The target is a bacterial EndoU nuclease domain-containing protein from Brevibacillus, possibly just one domain of it: MLEGEINEKGKAVGWHHEPSSRTNRIVGSQTNPDSHGVYDGVVDIFNGTSYVRKEQTSSFFPKHWSADDVMTAIYEVYVDAIPSIKPSGTEFIRKWEGRHSSGIKIEMWLDKDGRITTAYPIYEP

The starting design is a minibinder of 87 residues: MSELERWLLEEFAELLEFARSLDGRRVEEQDLQVFSWMMHDFKEEFEARYAALGGRDEELYRKFERALNVLRRKRFRIIERLQAQNQ

Here is the predicted structure of the unmutated complex.
Amino acid sequence: MLEGEINEKGKAVGWHHEPSSRTNRIVGSQTNPDSHGVYDGVVDIFNGTSYVRKEQTSSFFPKHWSADDVMTAIYEVYVDAIPSIKPSGTEFIRKWEGRHSSGIKIEMWLDKDGRITTAYPIYEP
Amino acid sequence: MSELERWLLEEFAELLEFARSLDGRRVEEQDLQVFSWMMHDFKEEFEARYAALGGRDEELYRKFERALNVLRRKRFRIIERLQAQNQ
């Protein structure tokens, strides 16, 4: 999910680490990085033939992080991640969150088996 | 022992008992959610009380860190079981 894709509904999703794609693009200017190096931008995701505008902005991990740095951070947060809302029944809660040692808040979506399906940083200006 | 250390040991025992209660039965995603939130509450409460007392008892903090690491391993085991059960 860091590289971006087009889902089965034809919508552009993902792309949260700028160096992880050589073909996607930030359209116009991006925000100034927050105190942790996270930034936002409007993005186009390449589908192999054309660009599809992502309806929501993308938040990006710091530009100087390697892909390994990003994956390590996601996994470190996963170790201590919690549901975004306090469990109160048998409700399946997909959105989870935690805070990385860098100070970056990371949101992630888990399936019923606890697998990460997507993860991204939260821009906190 | 201090009130905070007593609290630490009691809460740790409760979380370990939760993890142990899962032995021998099918785990569910709700078990991961609840245990994750229990660990969060444990960590946040200890950190807050430790800071309020001045944050100077290094031996107590190391005991907390060791307890937290044990709980992290228990949580990861729940994840492993969830993935294995649904193969």
């Amino acid at each position: 999910m860091l590289e971006g894709e087009i889902n089965e509904k034809g919508k552009a999703v993902g792309w949260h680490h700028e160096p992880s794609s050589r073909t996607n693009r930030i359209v116009g200017s991006q925000t100034n990085p927050d105190s942790h190096g996270v930034y936002d931008g409007v993005v186009d995701i390449f589908n192999g033939t054309s660009y599809v505008r992502k309806e929501q902005t993308s938040s990006f991990f710091p530009k100087h992080w390697s892909a390994d740095d990003v994956m390590t951070a996601i996994y470190e947060v996963y170790v201590d991640a919690i549901p975004s809302i306090k469990p109160s029944g048998t409700e399946f809660i997909r959105k989870w969150e935690g805070r990385h040692s860098s100070g970056i808040k990371i949101e992630m979506w888990l399936d019923k088996d606890g697998r990460i399906t997507t993860a991204y940083p939260i821009y906190e200006p | 022992m201090s009130e905070l250390e007593r609290w630490l040991l009691e809460e740790f025992a409760e979380l370990l008992e939760f993890a142990r209660s899962l032995d021998g039965r099918r785990v569910e995603e709700q078990d991961l959610q609840v245990f994750s939130w229990m660990m969060h509450d444990f960590k946040e409460e200890f950190e807050a009380r430790y800071a309020a007392l001045g944050g100077r008892d290094e031996e107590l903090y190391r005991k907390f860190e060791r307890a937290l690491n044990v709980l992290r391993r228990k949580r990861f085991r729940i994840i492993e079981r969830l993935q294995a059960q649904n193969q």

The site on the target runs from a helix bearing Tyr78, Val79 and Asp80, through a loop from Ala81 to Ile93, to Trp96 on a strand, with a further loop around Asp113. The binder meets it with its second and third helices. All structures and binding changes here come from a model's predictions, not from measurement. Each candidate is made from the best design so far, the incumbent, and compared with it.

## Candidate 1

What does glutamine in place of the binder's Met39 do? Computed binding stays about level. Methionine, on the second helix, only grazes the target's Asp80, while glutamine hydrogen-bonds to it. That neutral bond apparently adds little, and Met39 stays.

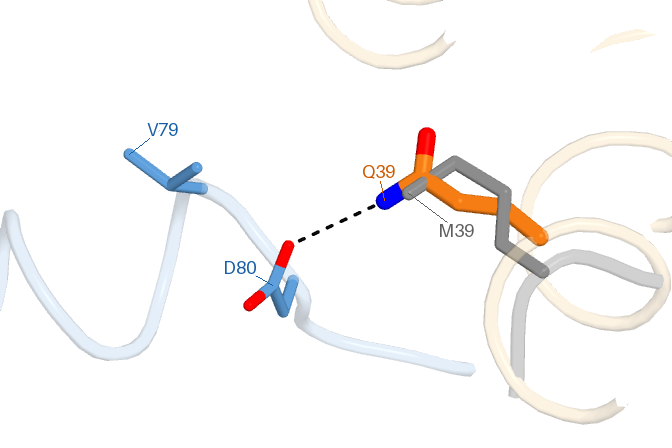
Glutamine in place of Met39 near Val79 and Asp80, with the old side chain gray, the new one orange and target residues blue. Each close-up shows one of several predicted models, with close polar atoms joined by dashes; the description keeps to bonds found in a majority of the models.

## Candidate 2

How does aspartate fare in place of Ile79, on the binder's third helix? It is predicted to bind far worse and is dropped. Isoleucine rests against the target's Tyr78, whereas the candidate cannot be placed reliably. A short, charged side chain is probably a poor partner for that aromatic ring.

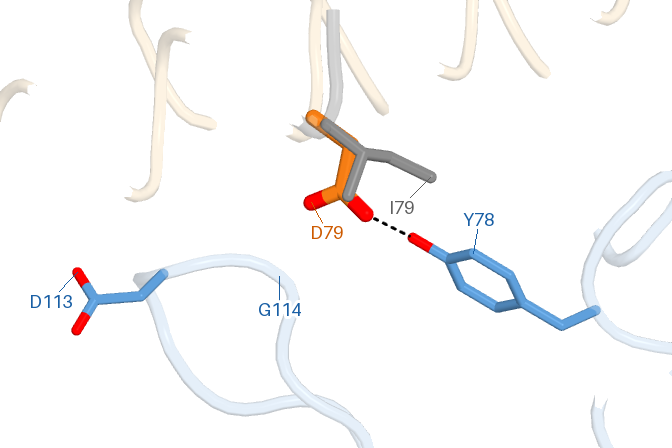
Aspartate in place of Ile79, with the target's Tyr78, Asp113 and Gly114.

## Candidate 3

What about tyrosine in place of the binder's Leu82? Computed binding falls sharply, so leucine stays. Leucine lies against the target's Asp113. With tyrosine there is no dependable model of the complex, so a poor fit of the larger, more polar side chain is only a guess.

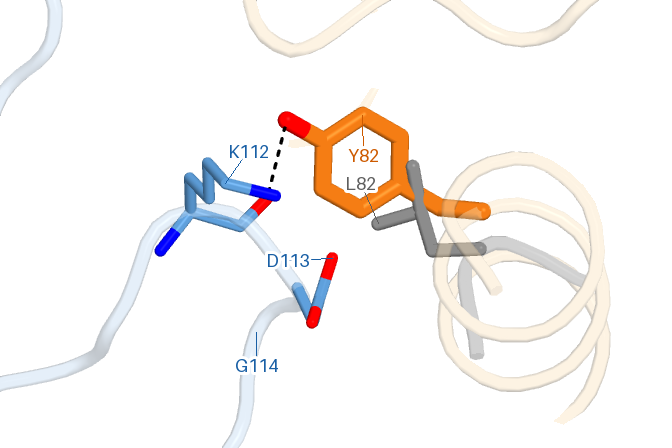
Tyrosine in place of Leu82, with the target's Lys112, Asp113 and Gly114.

## Candidate 4

What follows from alanine in place of the binder's Arg75? The replacement is predicted to be severely damaging and is discarded. Arginine reaches from the third helix to hydrogen-bond with the target backbone at Tyr78, Val79 and Ala81. The alanine candidate has no trustworthy placement, perhaps because a methyl group leaves that space empty.

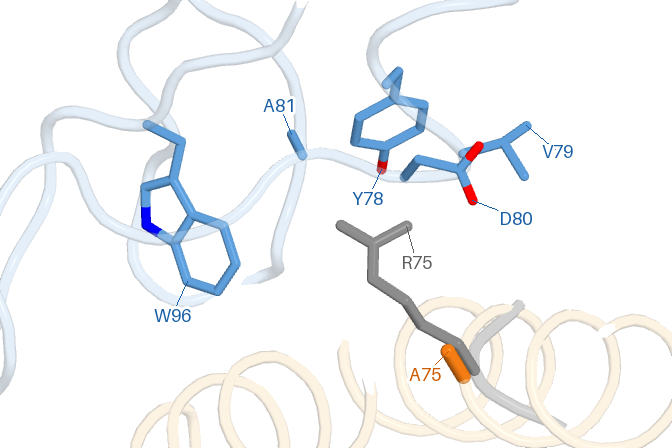
Alanine in place of Arg75, with the target's Tyr78, Val79 and Ala81.

## Candidate 5

How does lysine do in place of the binder's Arg72? It comes out far behind in the prediction, and arginine stays. Arginine lies against the target's Val79 and forms a salt bridge with Asp80. Lysine keeps the charge but yields no reliable complex, suggesting that arginine's reach or its flat guanidinium group matters here.

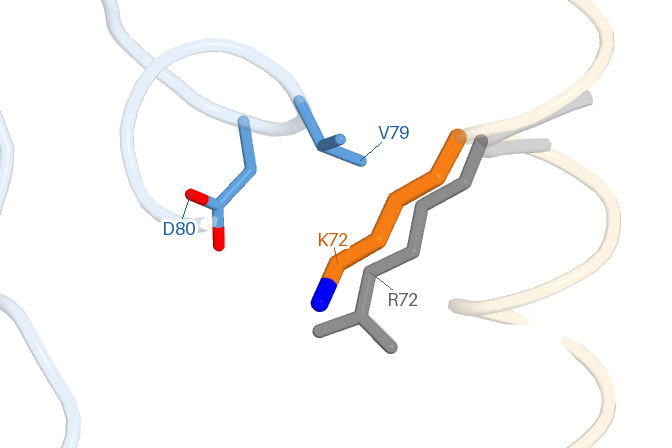
Lysine in place of Arg72, with the target's Val79 and Asp80.

## Candidate 6

And lysine in place of the binder's Arg75? Computed binding goes up, making this the incumbent. Lysine keeps the hydrogen bonds to the target backbone at Val79 and Ala81 but loses the one at Tyr78. Elsewhere, the binder's Asp41 gains a salt bridge with the target's Lys86, Gln33 bonds to the target backbone at Ile93, and Gln30 switches its bond from Gly89 to Thr90. The slimmer side chain may let the whole binder settle more closely.

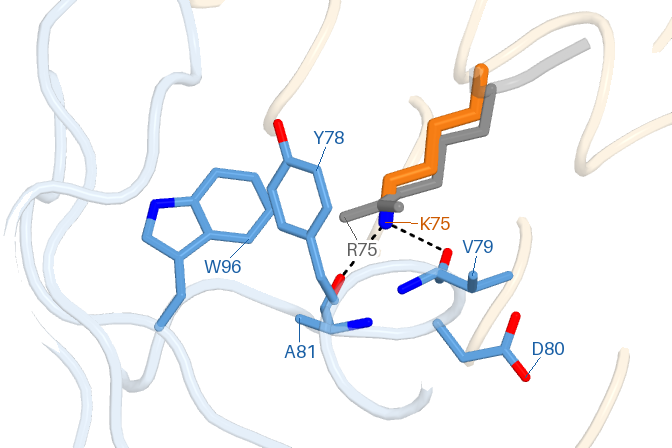
Lysine in place of Arg75, with the target's Tyr78, Val79 and Ala81.

## Candidate 7

What does arginine do in place of Gln83, late in the binder's third helix? Predicted binding hardly moves, and glutamine stays. Both touch the target's Asp113 and Arg115. Arginine adds hydrogen bonds to Tyr78 and the Asp113 backbone, but brings its positive charge close to Arg115, which may cancel the benefit.

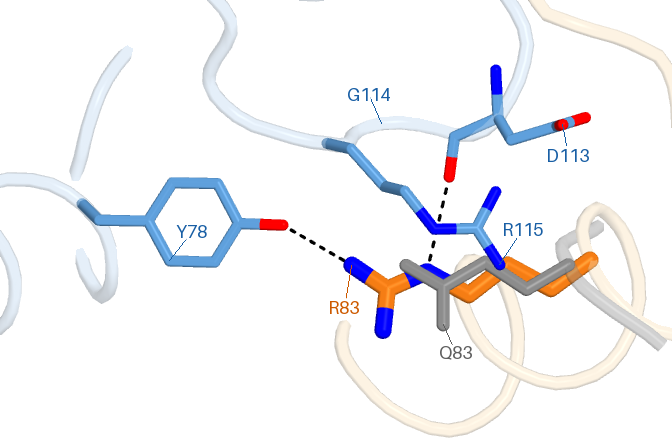
Arginine in place of Gln83, with the target's Tyr78, Asp113 and Arg115.

## Candidate 8

What happens with arginine in place of the binder's Glu29 and aspartate in place of Ser36? The candidate is a much poorer predicted binder and is set aside. Glu29 touches the target's Phe92 and Ser36 its Trp96, but the new arrangement is too uncertain to read. Burying a carboxylate against tryptophan could be costly, though neither replacement can be blamed alone.

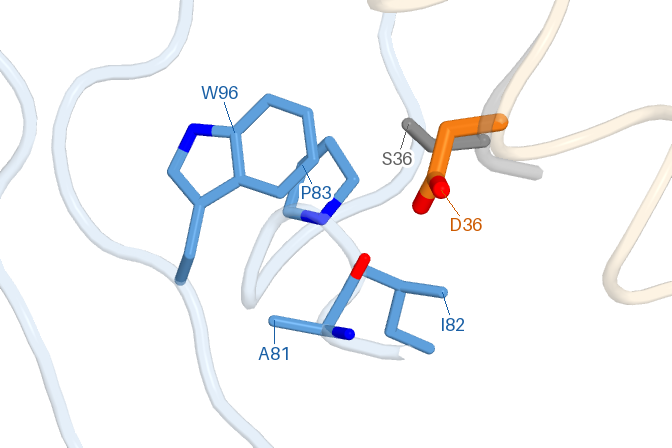
Aspartate in place of Ser36, with the target's Ile82, Pro83 and Trp96.

## Candidate 9

What comes of tyrosine in place of the binder's Trp37 together with lysine in place of Met39? The pair comes out ahead in the prediction and is carried forward. Tryptophan lies along the target loop from Ile82 to Pro87 and hydrogen-bonds to the Pro83 backbone. Tyrosine keeps that bond and most of the packing, and adds backbone bonds at Ile85 and Lys86.

Where methionine only brushes the target's Asp80, lysine forms a salt bridge and also bonds to the Val79 backbone. The binder's Lys75 gains a bond to the Tyr78 backbone, while its Asp41 loses its salt bridge. Either replacement, or both, could account for the gain.

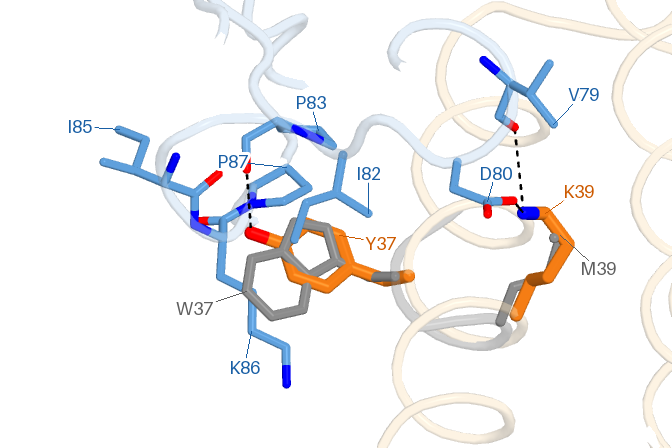
Tyrosine in place of Trp37 and lysine in place of Met39, with the target's Asp80, Pro83 and Lys86.

## Candidate 10

How about aspartate in place of the binder's Gln33 with methionine in place of Phe76? Computed binding goes down, and the pair is dropped. Glutamine nestles among the target's Pro83, Pro87, Phe92 and Trp96 and hydrogen-bonds to the backbone at Glu91 and Ile93. Aspartate trades all this for a salt bridge with Arg94. Methionine keeps phenylalanine's contacts with the target's Tyr78 and Val79 and adds Tyr75. The losses at position 33 look the likelier cause, but this candidate cannot separate the two.

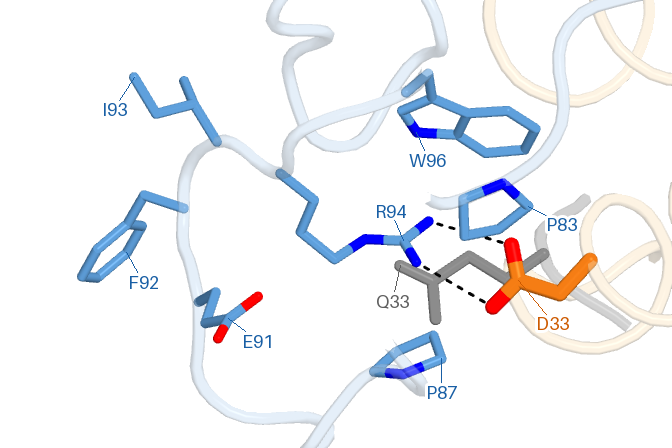
Aspartate in place of Gln33, with the target's Pro83, Arg94 and Trp96.

## Candidate 11

What does lysine in place of the binder's Gln33 bring? It is predicted to bind much worse, so glutamine stays. Lysine still touches the target's Pro83, Pro87 and Trp96 and bonds to the Glu91 backbone, but loses the Phe92 contact and the bond to Ile93. An amide can both donate and accept hydrogen bonds, whereas lysine only donates, and its charge may sit badly among these nonpolar neighbours.

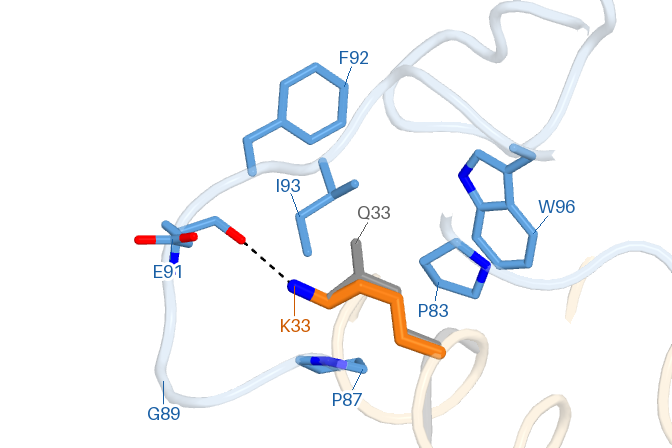
Lysine in place of Gln33, with the target's Pro83, Glu91, Ile93 and Trp96.

## Candidate 12

What about methionine in place of the binder's Phe76, by itself? This is a better predicted binder and becomes the incumbent. Methionine adds the target's Tyr75 to the existing Tyr78 and Val79 contacts, while the binder's Lys75 and Ile79 come to rest against Val79 and Tyr78 respectively. A flexible chain may follow this helical surface better than a rigid ring. The result also points to Asp33 as the liability in candidate 10.

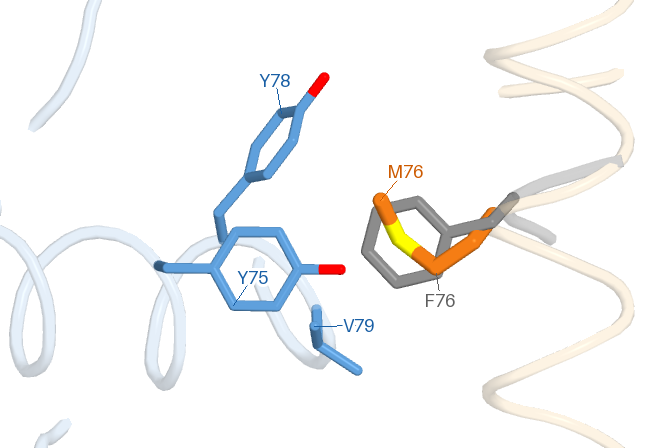
Methionine in place of Phe76, with the target's Tyr75, Tyr78 and Val79.

## Candidate 13

How does leucine fare in place of the binder's Glu29? It is predicted to be tolerated, with no clear gain, and glutamate stays. Leucine keeps the contact with the target's Phe92 and adds Lys112. The binder's Gln83 gains contacts at Gly114 and Arg115, but Met76 leaves both target tyrosines, so the changes may offset each other.

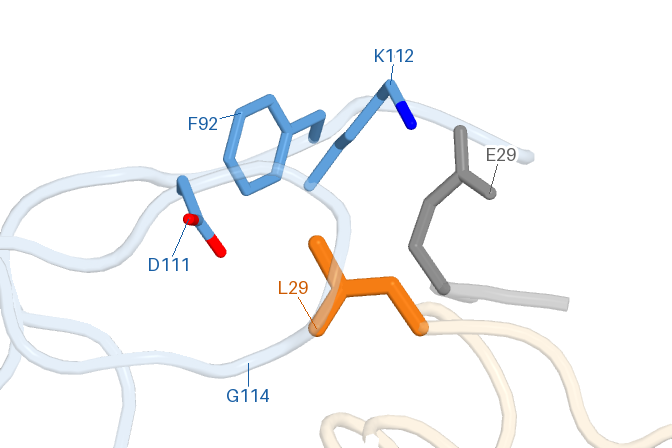
Leucine in place of Glu29, with the target's Phe92 and Lys112.

## Candidate 14

What follows from tyrosine in place of the binder's Gln33? The candidate comes out behind in the prediction and is dropped. Tyrosine retains much of the packing and the bond to the target's Ile93 backbone, but loses Phe92 and the bond to Glu91. No replacement here reproduces both of glutamine's backbone bonds, suggesting that the pairing matters.

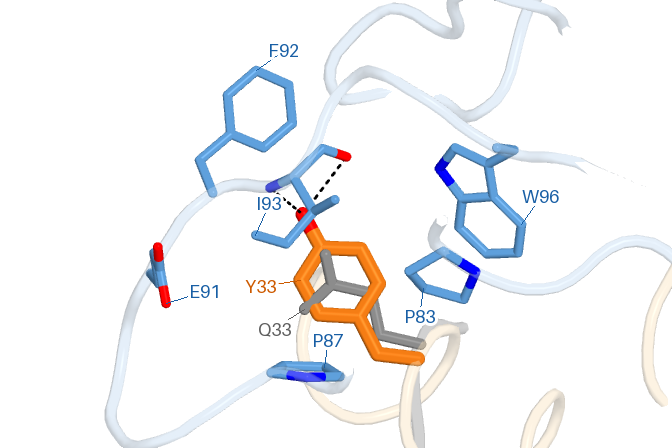
Tyrosine in place of Gln33, with the target's Pro87, Glu91, Ile93 and Trp96.

## Candidate 15

How does tyrosine in place of the binder's Leu82 do in the present incumbent? Computed binding goes down, and leucine stays. Tyrosine keeps the contact with the target's Asp113, adds Gly114 and hydrogen-bonds to the Lys112 backbone. However, the binder's Gln83 shifts from Asp113 toward Gly114, and Met76 loses the target's Tyr75 and Tyr78. The ring may nudge the third helix out of position.

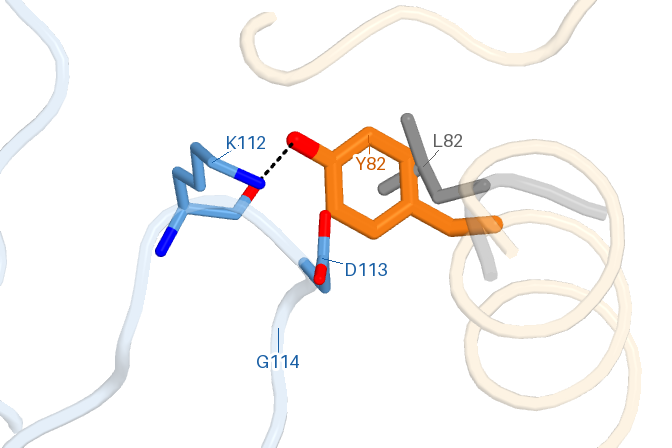
Tyrosine in place of Leu82, with the target's Lys112, Asp113 and Gly114.

## Candidate 16

What does methionine do in place of the binder's Lys75? Predicted binding is essentially unchanged, and lysine stays. The hydrogen bonds to the target backbone at Tyr78, Val79 and Ala81 give way to light contact with those residues and Trp96. Set beside alanine, this suggests that a long side chain matters more than the bonds themselves.

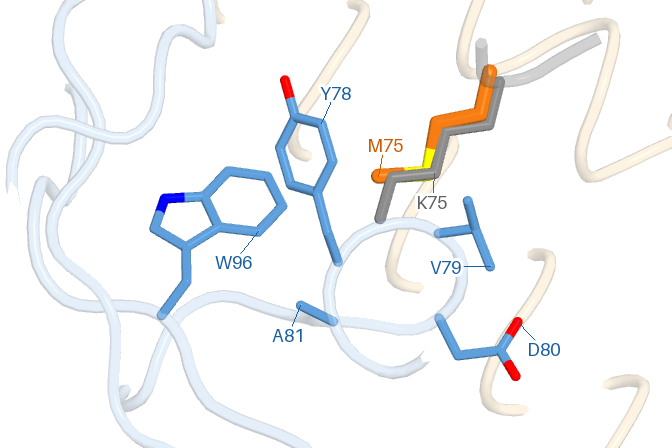
Methionine in place of Lys75, with the target's Tyr78, Val79, Ala81 and Trp96.

## Candidate 17

And arginine in place of the binder's Lys39? It is predicted to be highly damaging and is discarded. The salt bridge with the target's Asp80 survives, but the bond to the Val79 backbone goes. The binder's Lys75 also loses its bond to the target's Tyr78, and Met76 leaves both tyrosines. The broader guanidinium may disturb the fit along the target helix, though the contacts do not fully explain so large a drop.

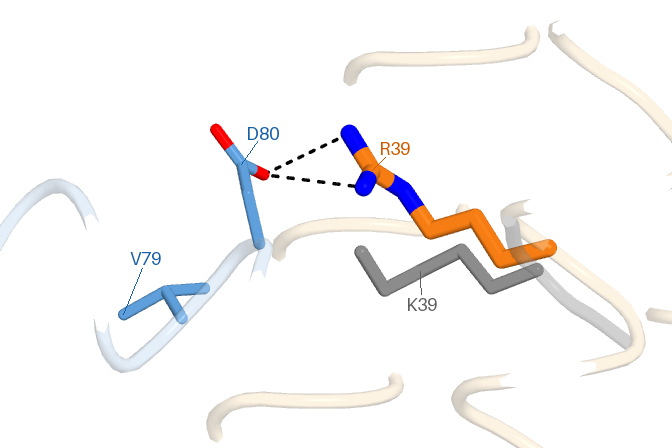
Arginine in place of Lys39, with the target's Val79 and Asp80.

## Candidate 18

What comes of glutamine in place of the binder's Leu82? It is a poorer predicted binder, so leucine stays. Glutamine keeps the contact with the target's Asp113 and adds a hydrogen bond to the Lys112 backbone, so the contacts do not explain the loss. As with tyrosine, the bond may not repay the cost of taking a polar group out of water.

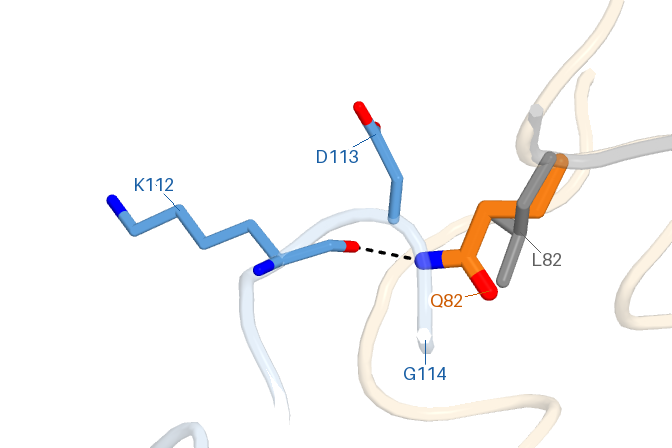
Glutamine in place of Leu82, with the target's Lys112 and Asp113.

## Candidate 19

How does aspartate fare in place of the binder's Glu29? Computed binding holds steady, and glutamate stays. Both acids touch the target's Phe92, as leucine does, so this contact seems to need neither a particular length nor a negative charge.

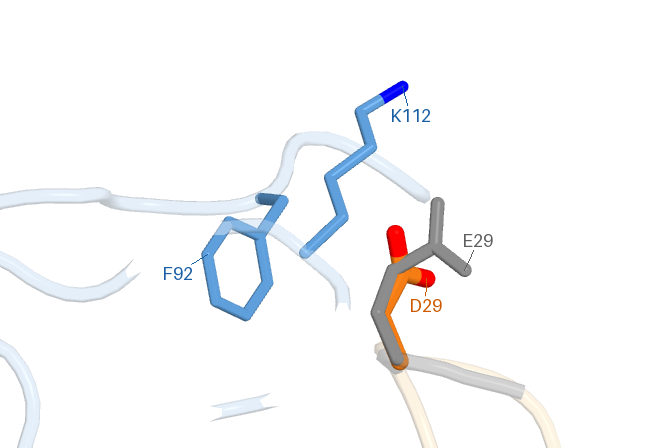
Aspartate in place of Glu29, with the target's Phe92 and Lys112.

## The final design

The best design is candidate 12, which carries Tyr37, Lys39, Lys75 and Met76: MSELERWLLEEFAELLEFARSLDGRRVEEQDLQVFSYMKHDFKEEFEARYAALGGRDEELYRKFERALNVLRRKKMRIIERLQAQNQ

It is predicted to bind far better than the start, and its interface is modelled with confidence.

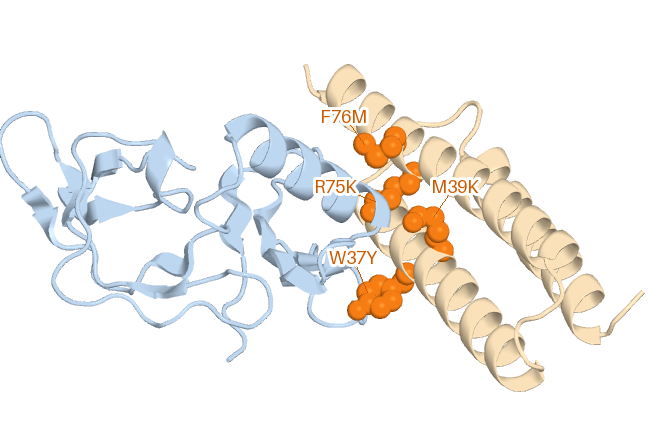
The final complex, with the target pale blue, the binder pale orange and the side chains that differ from the start as orange spheres.

On the binder's second helix, the predictions favor glutamine at 33, whose neutral amide bonds to the target's loop backbone amid nonpolar rings. They also favor tyrosine at 37 along that loop and lysine at 39 beside the target's Asp80, though these two are supported only as a pair.

On the third helix, they favor arginine at 72 for the target's Asp80 and a long, slim side chain at 75, either lysine or methionine. Nonpolar side chains do best beyond that: methionine at 76 and isoleucine at 79 against the target's helix, and leucine at 82 against its Asp113. Binder position 29 accepts leucine or either acid, and 83 accepts glutamine or arginine.

The predictions argue against aspartate, lysine or tyrosine at binder position 33, arginine at 39, lysine at 72, alanine at 75, aspartate at 79, tyrosine or glutamine at 82, and Arg29 combined with Asp36. Against this target, neither conserving a charge nor adding a hydrogen bond is enough to preserve computed binding, and the side chain's shape appears to count as well.